Mutating a minibinder against a DUF1572 family protein

A glutamate in a loop, with phenylalanine and leucine right behind it, is the most distinctive residue of this site. The target is a DUF1572 family protein from Bacteroidota, and the binder is a 93-residue minibinder. All structures and binding effects here are computed predictions, not laboratory measurements.

Target sequence: METKIIIDFFERDLNKLKEEINLYKNEFDLWKVEKEIKNSTGNLTLHIIGNLNHFIGAILGNTGYVRERDKEFSDSNILASKMIKEIDAIIILTKKIVSKYSDEELQQDYPQEFLGKTVSNTFILIQLLVHLNYHLGQINYHRRLTCK

Starting binder: SEPPTPEEEAEARLFLKRNHASQNPNDPALQTLMRLSGRHAVALLRLHRAFMQGEISAERVRRWARRHLSPEEQAAVDELVKKGEAAAADFFD

Predicted structure:
């Protein structure tokens, strides 16, 4: 029950991310930064991809993904279609990995500490959803401000 | 202080492996951290937890490493600290 709810929220919100990316008429705008906006939608998207591939893929699923966090914020001009394919892959990966956990297993400790403390797998998965939604808010505003 | 128990050492080594964030067992920094003495592994675990909890600064961990560890080991600790700083920053930028 809990695992299905978590999977459904990741699918919902990752689909929302794809919708936001697809609303950029000019893909160049994905990478624009102005004034006090430090991170473009393109870089926030790369960051979400790296974040989820790491904390779900590598840590829970042992995929072997090696995160290059600095590149999430320094790369640019990546095709929207490529990022959308990677988001689709994360939806599939999340379903595959999380569906293997019973509700009891979700209450067990996550293999890494969160900010120096032991936390459950459930805590981390919810934290990742919170993080995804935080950036979705930034992305929505970046689009509205940039795509004039 | 007191030498670590086998259980404390095992915990520290598992922590280092998992919290390095690399899933590559051949990562040179991970290999270096896994070769630390039991005393140094446990000390590093305790310092890194305190740092991640906000009780001490990253510089205090790095200073301990400069006093007690080889230059190669210091570089591996620095990589671990940088990954901890990045994890803390994910929600504030």
């Amino acid at each position: 029950m809990e695992t299905k709810i978590i999977i459904d929220f990741f699918e919902r919100d990752l689909n929302k991310l794809k919708e936001e990316i697809n609303l950029y008429k000019n893909e160049f705008d994905l990478w624009k930064v102005e004034k006090e906006i430090k991170n473009s939608t393109g870089n926030l998207t790369l960051h979400i991809i790296g974040n989820l591939n790491h904390f779900i893929g590598a840590i829970l699923g042992n995929t072997g993904y090696v995160r290059e966090r600095d590149k999430e914020f320094s790369d640019s001009n990546i095709l929207a279609s490529k990022m959308i394919k990677e988001i689709d892959a994360i939806i599939i990966l999340t379903k595959k990995i999380v569906s293997k956990y019973s509700d009891e297993e979700l209450q067990q400790d996550y293999p890494q500490e969160f900010l120096g403390k032991t936390v459950s797998n459930t805590f981390i998965l919810i934290q990742l959803l919170v993080h995804l939604n935080y950036h979705l808010g930034q992305i929505n505003y970046h689009r509205r401000l940039t795509c004039k | 202080s007191e030498p670590p128990t086998p259980e404390e050492e095992a915990e520290a080594r598992l922590f280092l492996k998992r919290n390095h964030a690399s899933q590559n067992p051949n990562d040179p920094a991970l290999q270096t951290l896994m070769r630390l003495s039991g005393r140094h592994a446990v000390a590093l675990l305790r310092l890194h937890r305190a740092f991640m909890q906000g009780e001490i600064s990253a510089e205090r961990v790095r200073r301990w490493a400069r006093r007690h560890l080889s230059p190669e080991e210091q570089a591996a600790v620095d990589e671990l600290v940088k990954k901890g700083e990045a994890a803390a920053a994910d929600f504030f930028d």

Each candidate mutates the current lead, which is initially the starting binder, and is compared with it.

1. Under D90H + F91S, the interface is predicted to weaken. In binder helix 5, D90 forms salt bridges with target R67 and R69, hydrogen-bonds to N51 and rests against H47, while binder F91 touches target Q127. Losing the charge, the aromatic ring or both could be responsible, but the variant cannot be placed reliably.

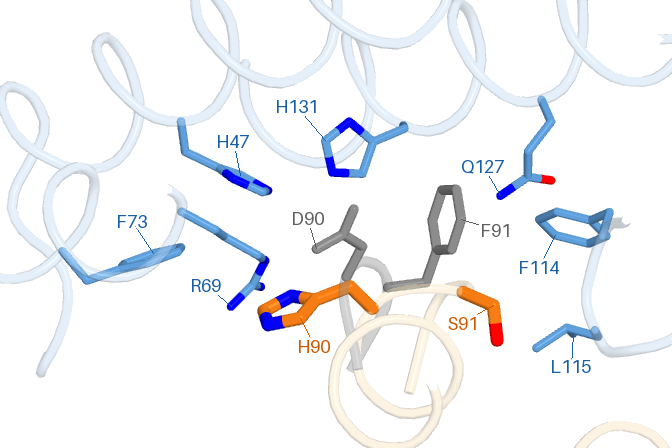
D90H + F91S near target H47, R69 and Q127, with old side chains gray, new ones orange and target residues blue. Dashes in these pictures mark polar contacts in a single prediction; the description keeps to bonds found in a majority of the models.

2. The A86W + D90H variant's modelled interaction loses strength against the current lead. Binder A86 sits against target R69, where tryptophan might crowd, and histidine again removes the carboxylate at 90. The new arrangement is uncertain, and neither mutation can be blamed alone.

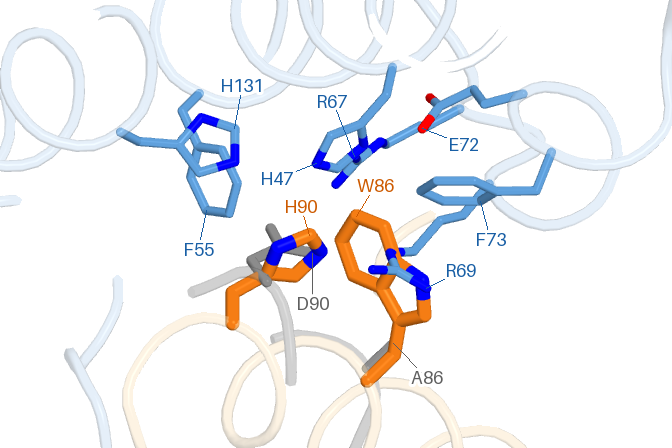
A86W + D90H laid onto the earlier design's pose, near target R67, R69 and E72.

3. Carrying M52Q, the binder is expected to attach less firmly. M52, in helix 3, lies against target L115 and G116. A polar amide probably suits that leucine less well, though there is no dependable structure to confirm it.

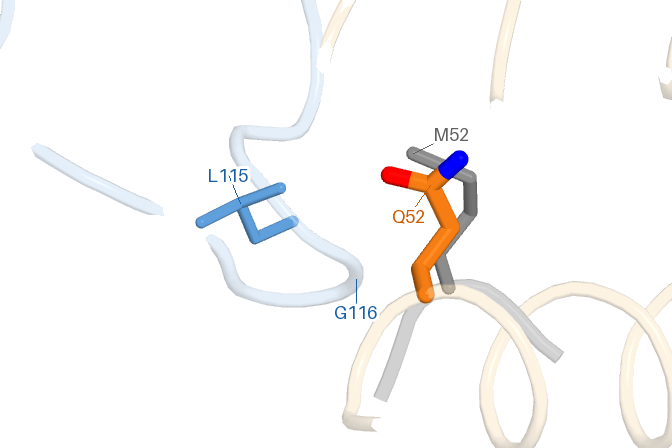
M52Q beside target L115 and G116.

4. Judged against the current lead, the Q23W + D90S variant's predicted hold is looser. Binder loop residue Q23 only grazes target I59, whereas D90 pairs with the target's arginines. That makes the lost charge the likelier cause, but the mutations come together and the binding mode is unresolved.

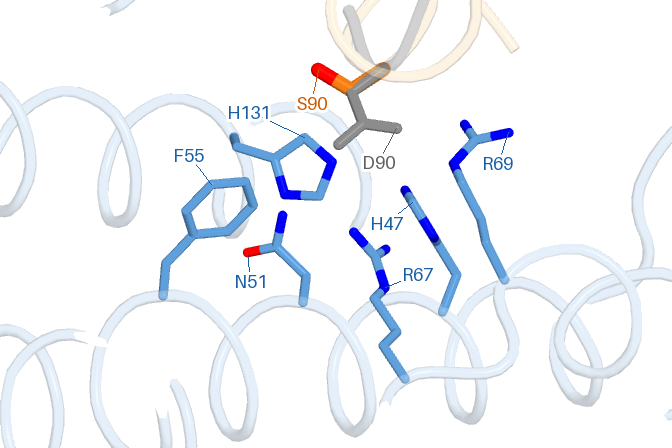
D90S near target N51, R67 and R69.

5. With R18A + Q53M in place, the target is predicted to be engaged less well. Binder R18, in helix 1, touches target P111 and has a backbone hydrogen bond with Q112. Binder Q53, in helix 3, hydrogen-bonds to the target's G116 backbone and touches K117. Alanine offers less surface and methionine lacks the amide, so either may contribute; the new contacts are unclear.

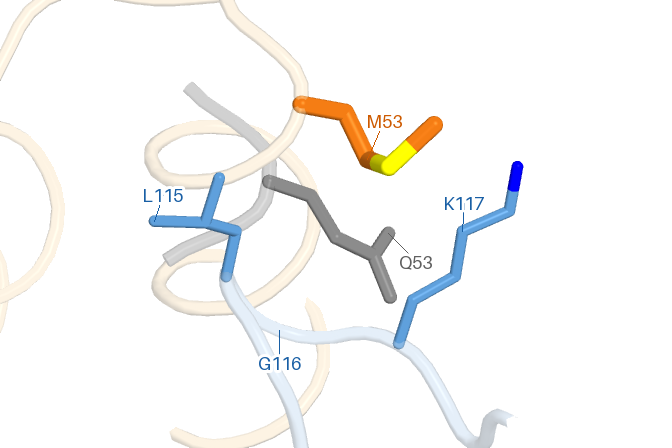
Q53M beside target L115, G116 and K117.

6. Under F91D, the computed interface becomes weaker. The binder's ring against target Q127 gives way to a short, charged side chain that is costly to bury. No trustworthy placement emerges, but this single mutation suggests that position 91 needs nonpolar bulk.

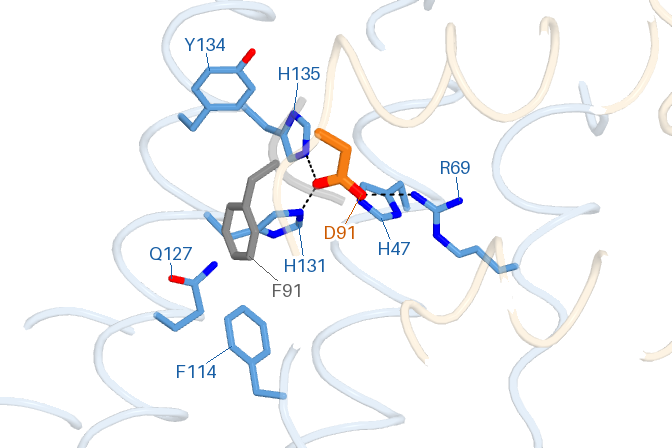
F91D near target F114, Q127 and H131.

7. The A87M variant's modelled interaction gains strength over the current lead. A87, in helix 5, has no lasting contact, while methionine reaches target F55, F114 and L115, apparently filling a hydrophobic gap. Binder F91 also gains target F55 and L128, and binder F92 gains target L115, although R18 loses its backbone bond with target Q112. A87M is carried forward.

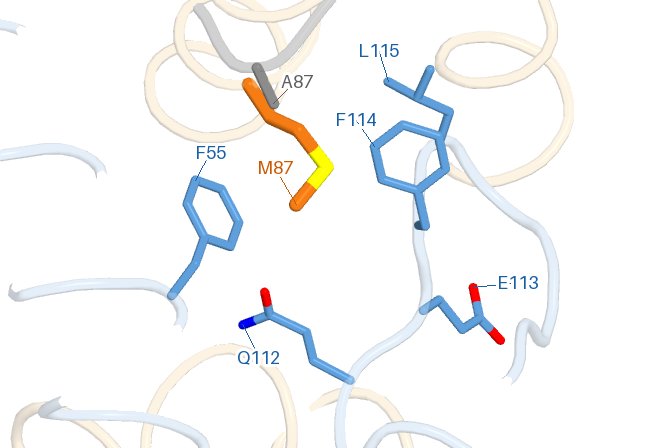
A87M among target F55, F114 and L115.

8. Carrying D90N, the binder is predicted to attach less firmly. Asparagine is nearly the same shape as aspartate but neutral. It manages only a hydrogen bond to target R69, giving up the salt bridges and the contacts with H47, N51 and H131. The packing just gained by binder F91 and F92 also disappears, so the charge may help seat helix 5.

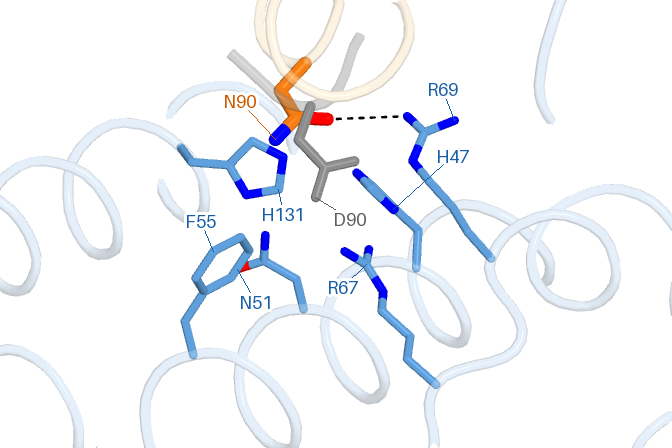
D90N near target N51, R67, R69 and H131.

9. Judged against the current lead, the Q53R variant's computed hold is about the same. Arginine keeps the hydrogen bond to the target's G116 backbone but no longer touches K117. Either side chain seems adequate as a donor, and the lead retains Q53.

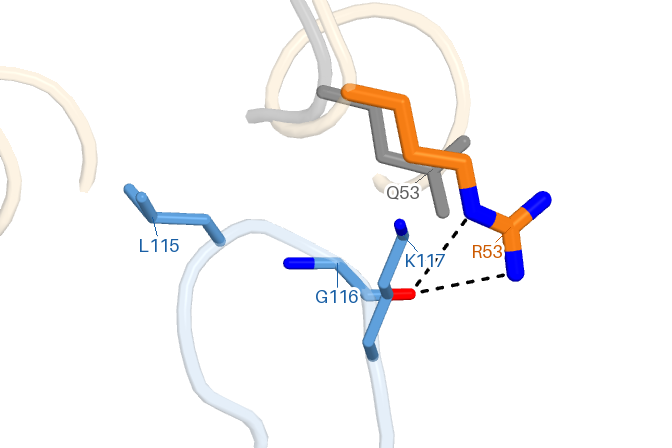
Q53R beside target G116 and K117.

10. With Q23Y + M52Q in place, predicted engagement is worse than the current lead's. Binder position 23 shifts from target H54 to I59, while Q52 still touches target L115 and adds G116. The contacts alone do not explain the decline. It agrees with M52Q in candidate 3, leaving the tyrosine's effect unknown.

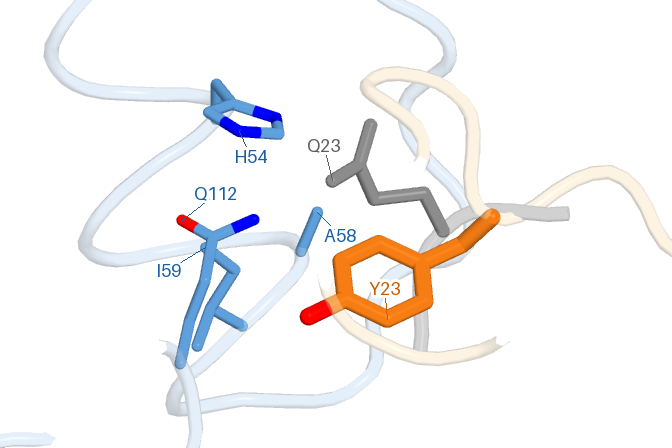
Q23Y near target H54, A58 and I59.

11. Under D90Q, the interface is predicted to become far weaker. Glutamine is both neutral and longer than aspartate, so it probably fits poorly among target N51, R67 and R69. The variant's position on the target is too uncertain to check this.

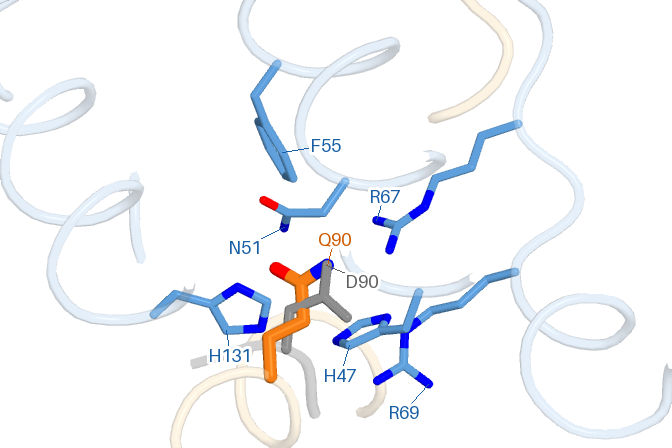
D90Q near target H47, N51, R67 and R69.

12. The D90S variant's computed interaction loses strength against the current lead. Serine keeps none of the aspartate's contacts, and binder M87 loses target F114 as well. A small hydroxyl appears to lack both the reach and the charge for this site.

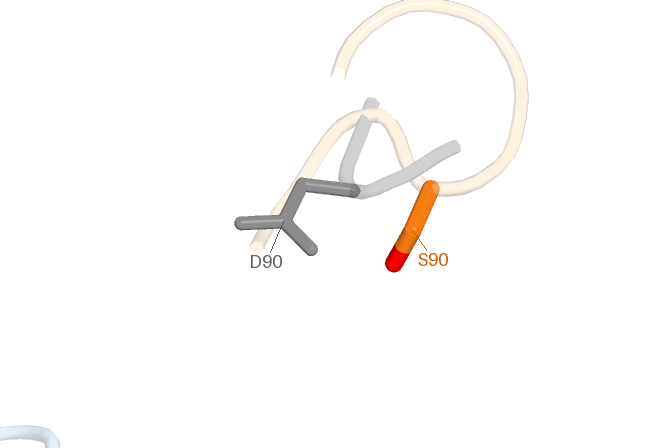
D90S with the old binder laid onto the new pose, and no target residue close enough to draw.

13. Carrying F92Q, the binder is expected to attach far more firmly. Both side chains touch target L115 from the end of helix 5, and binder D90 loses its backbone hydrogen bond with target H131, so the contacts do not account for the gain. A polar residue may simply suit a spot this close to the chain's end. F92Q joins A87M in the lead.

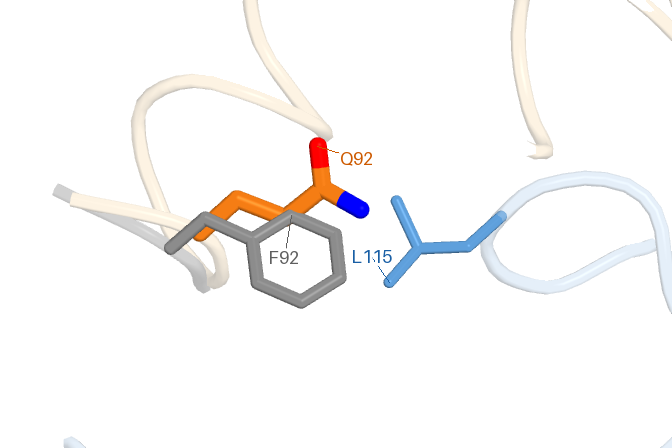
F92Q beside target L115.

14. Judged against the current lead, the A21G variant's predicted hold is neither firmer nor looser. This binder loop alanine has no persistent contact, and glycine merely brushes target I59 and Q112. Little changes at the interface, and A21 stays.

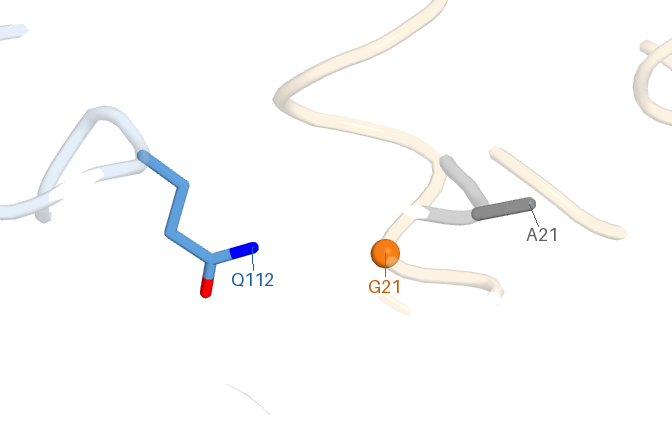
A21G near target Q112.

15. With F15K + A86E in place, the target is predicted to be engaged better. K15, in binder helix 1, touches target E113 as phenylalanine did, and E86 rests against target R69, which alanine only skims in the lead. Binder N19 adds a hydrogen bond to target E113, Q23 trades target N62 for G64, and R49 reaches target G116. Each mutation brings opposite charges together, which may help, but neither forms a salt bridge and E86 also sits near the negative target D70. Neither earns sole credit, and both are carried forward.

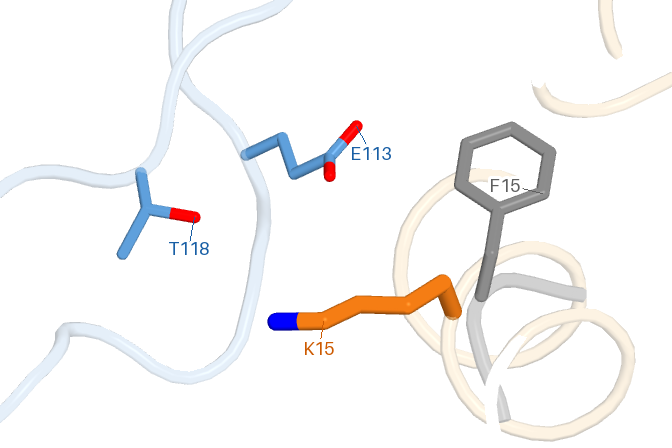
F15K near target E113 and T118.

16. Under N19T, the modelled interface becomes weaker. N19, in helix 1, hydrogen-bonds with target Q112 and with the backbone and side chain of E113. Threonine hardly reaches either residue, probably because it is shorter and lacks the amide. Binder R18 finds new bonds to the target backbone at Y110 and E113, but K15, R18 and R49 each lose packing.

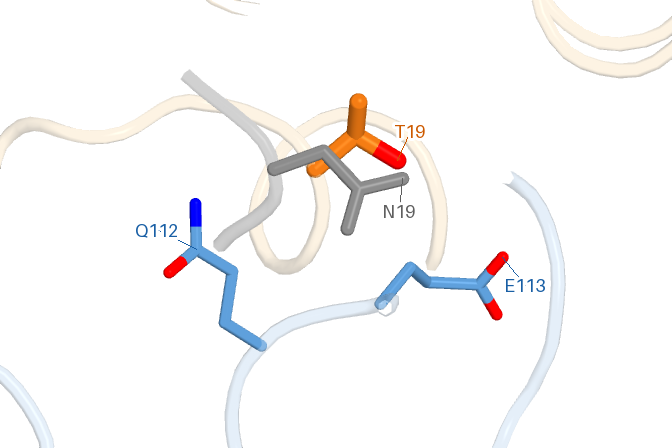
N19T beside target Q112 and E113.

17. The M52F + M87Y variant's predicted interaction loses a great deal of strength against the current lead. F52 keeps target L115 and adds G116. Y87 keeps target F55 and hydrogen-bonds to the E113 backbone, but gives up methionine's contacts with Q112, F114 and L115, while binder F91 loses target L128. A rigid ring may fit this patch worse than flexible methionine, though M52F could share the blame.

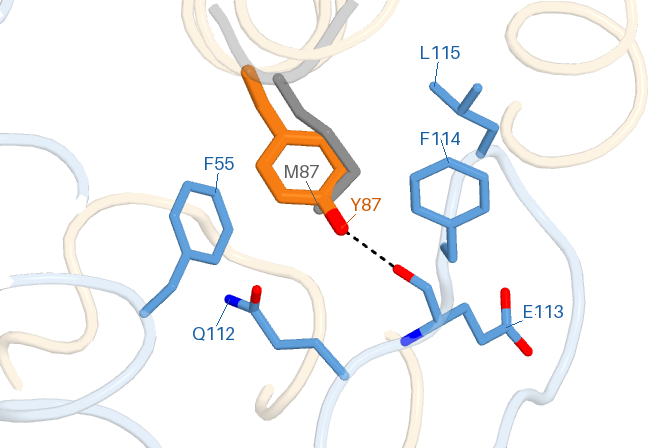
M87Y among target F55, E113, F114 and L115.

The best design overall is candidate 15, carrying F15K + A86E + A87M + F92Q. It is predicted to bind far better than the start, with a confidently modelled interface.

Final sequence: SEPPTPEEEAEARLKLKRNHASQNPNDPALQTLMRLSGRHAVALLRLHRAFMQGEISAERVRRWARRHLSPEEQAAVDELVKKGEEMAADFQD

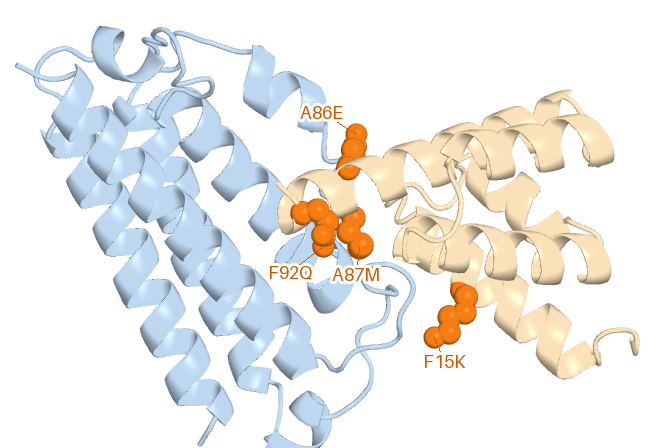
The final complex, with the target pale blue, the binder pale orange and side chains that differ from the start as orange spheres.

The predictions favor a binder whose helix 5 combines charge with hydrophobic packing: aspartate at 90 for target R67, R69 and N51, methionine at 87 for target F55, F114 and L115, and phenylalanine at 91 for the patch around target F55, Q127 and L128. At binder position 92, they prefer glutamine to phenylalanine.

Along the target loop, the favored design uses N19 for hydrogen bonds to target E113, M52 against target L115, and a donor such as glutamine or arginine at 53. Binder R49 forms a salt bridge with target E113 but is never varied, and K15 and E86 are supported only as a pair. The predictions argue against neutral replacements at 90, small polar or acidic residues at 91, glutamine at 52, threonine at 19, and the aromatic pairing of F52 with Y87.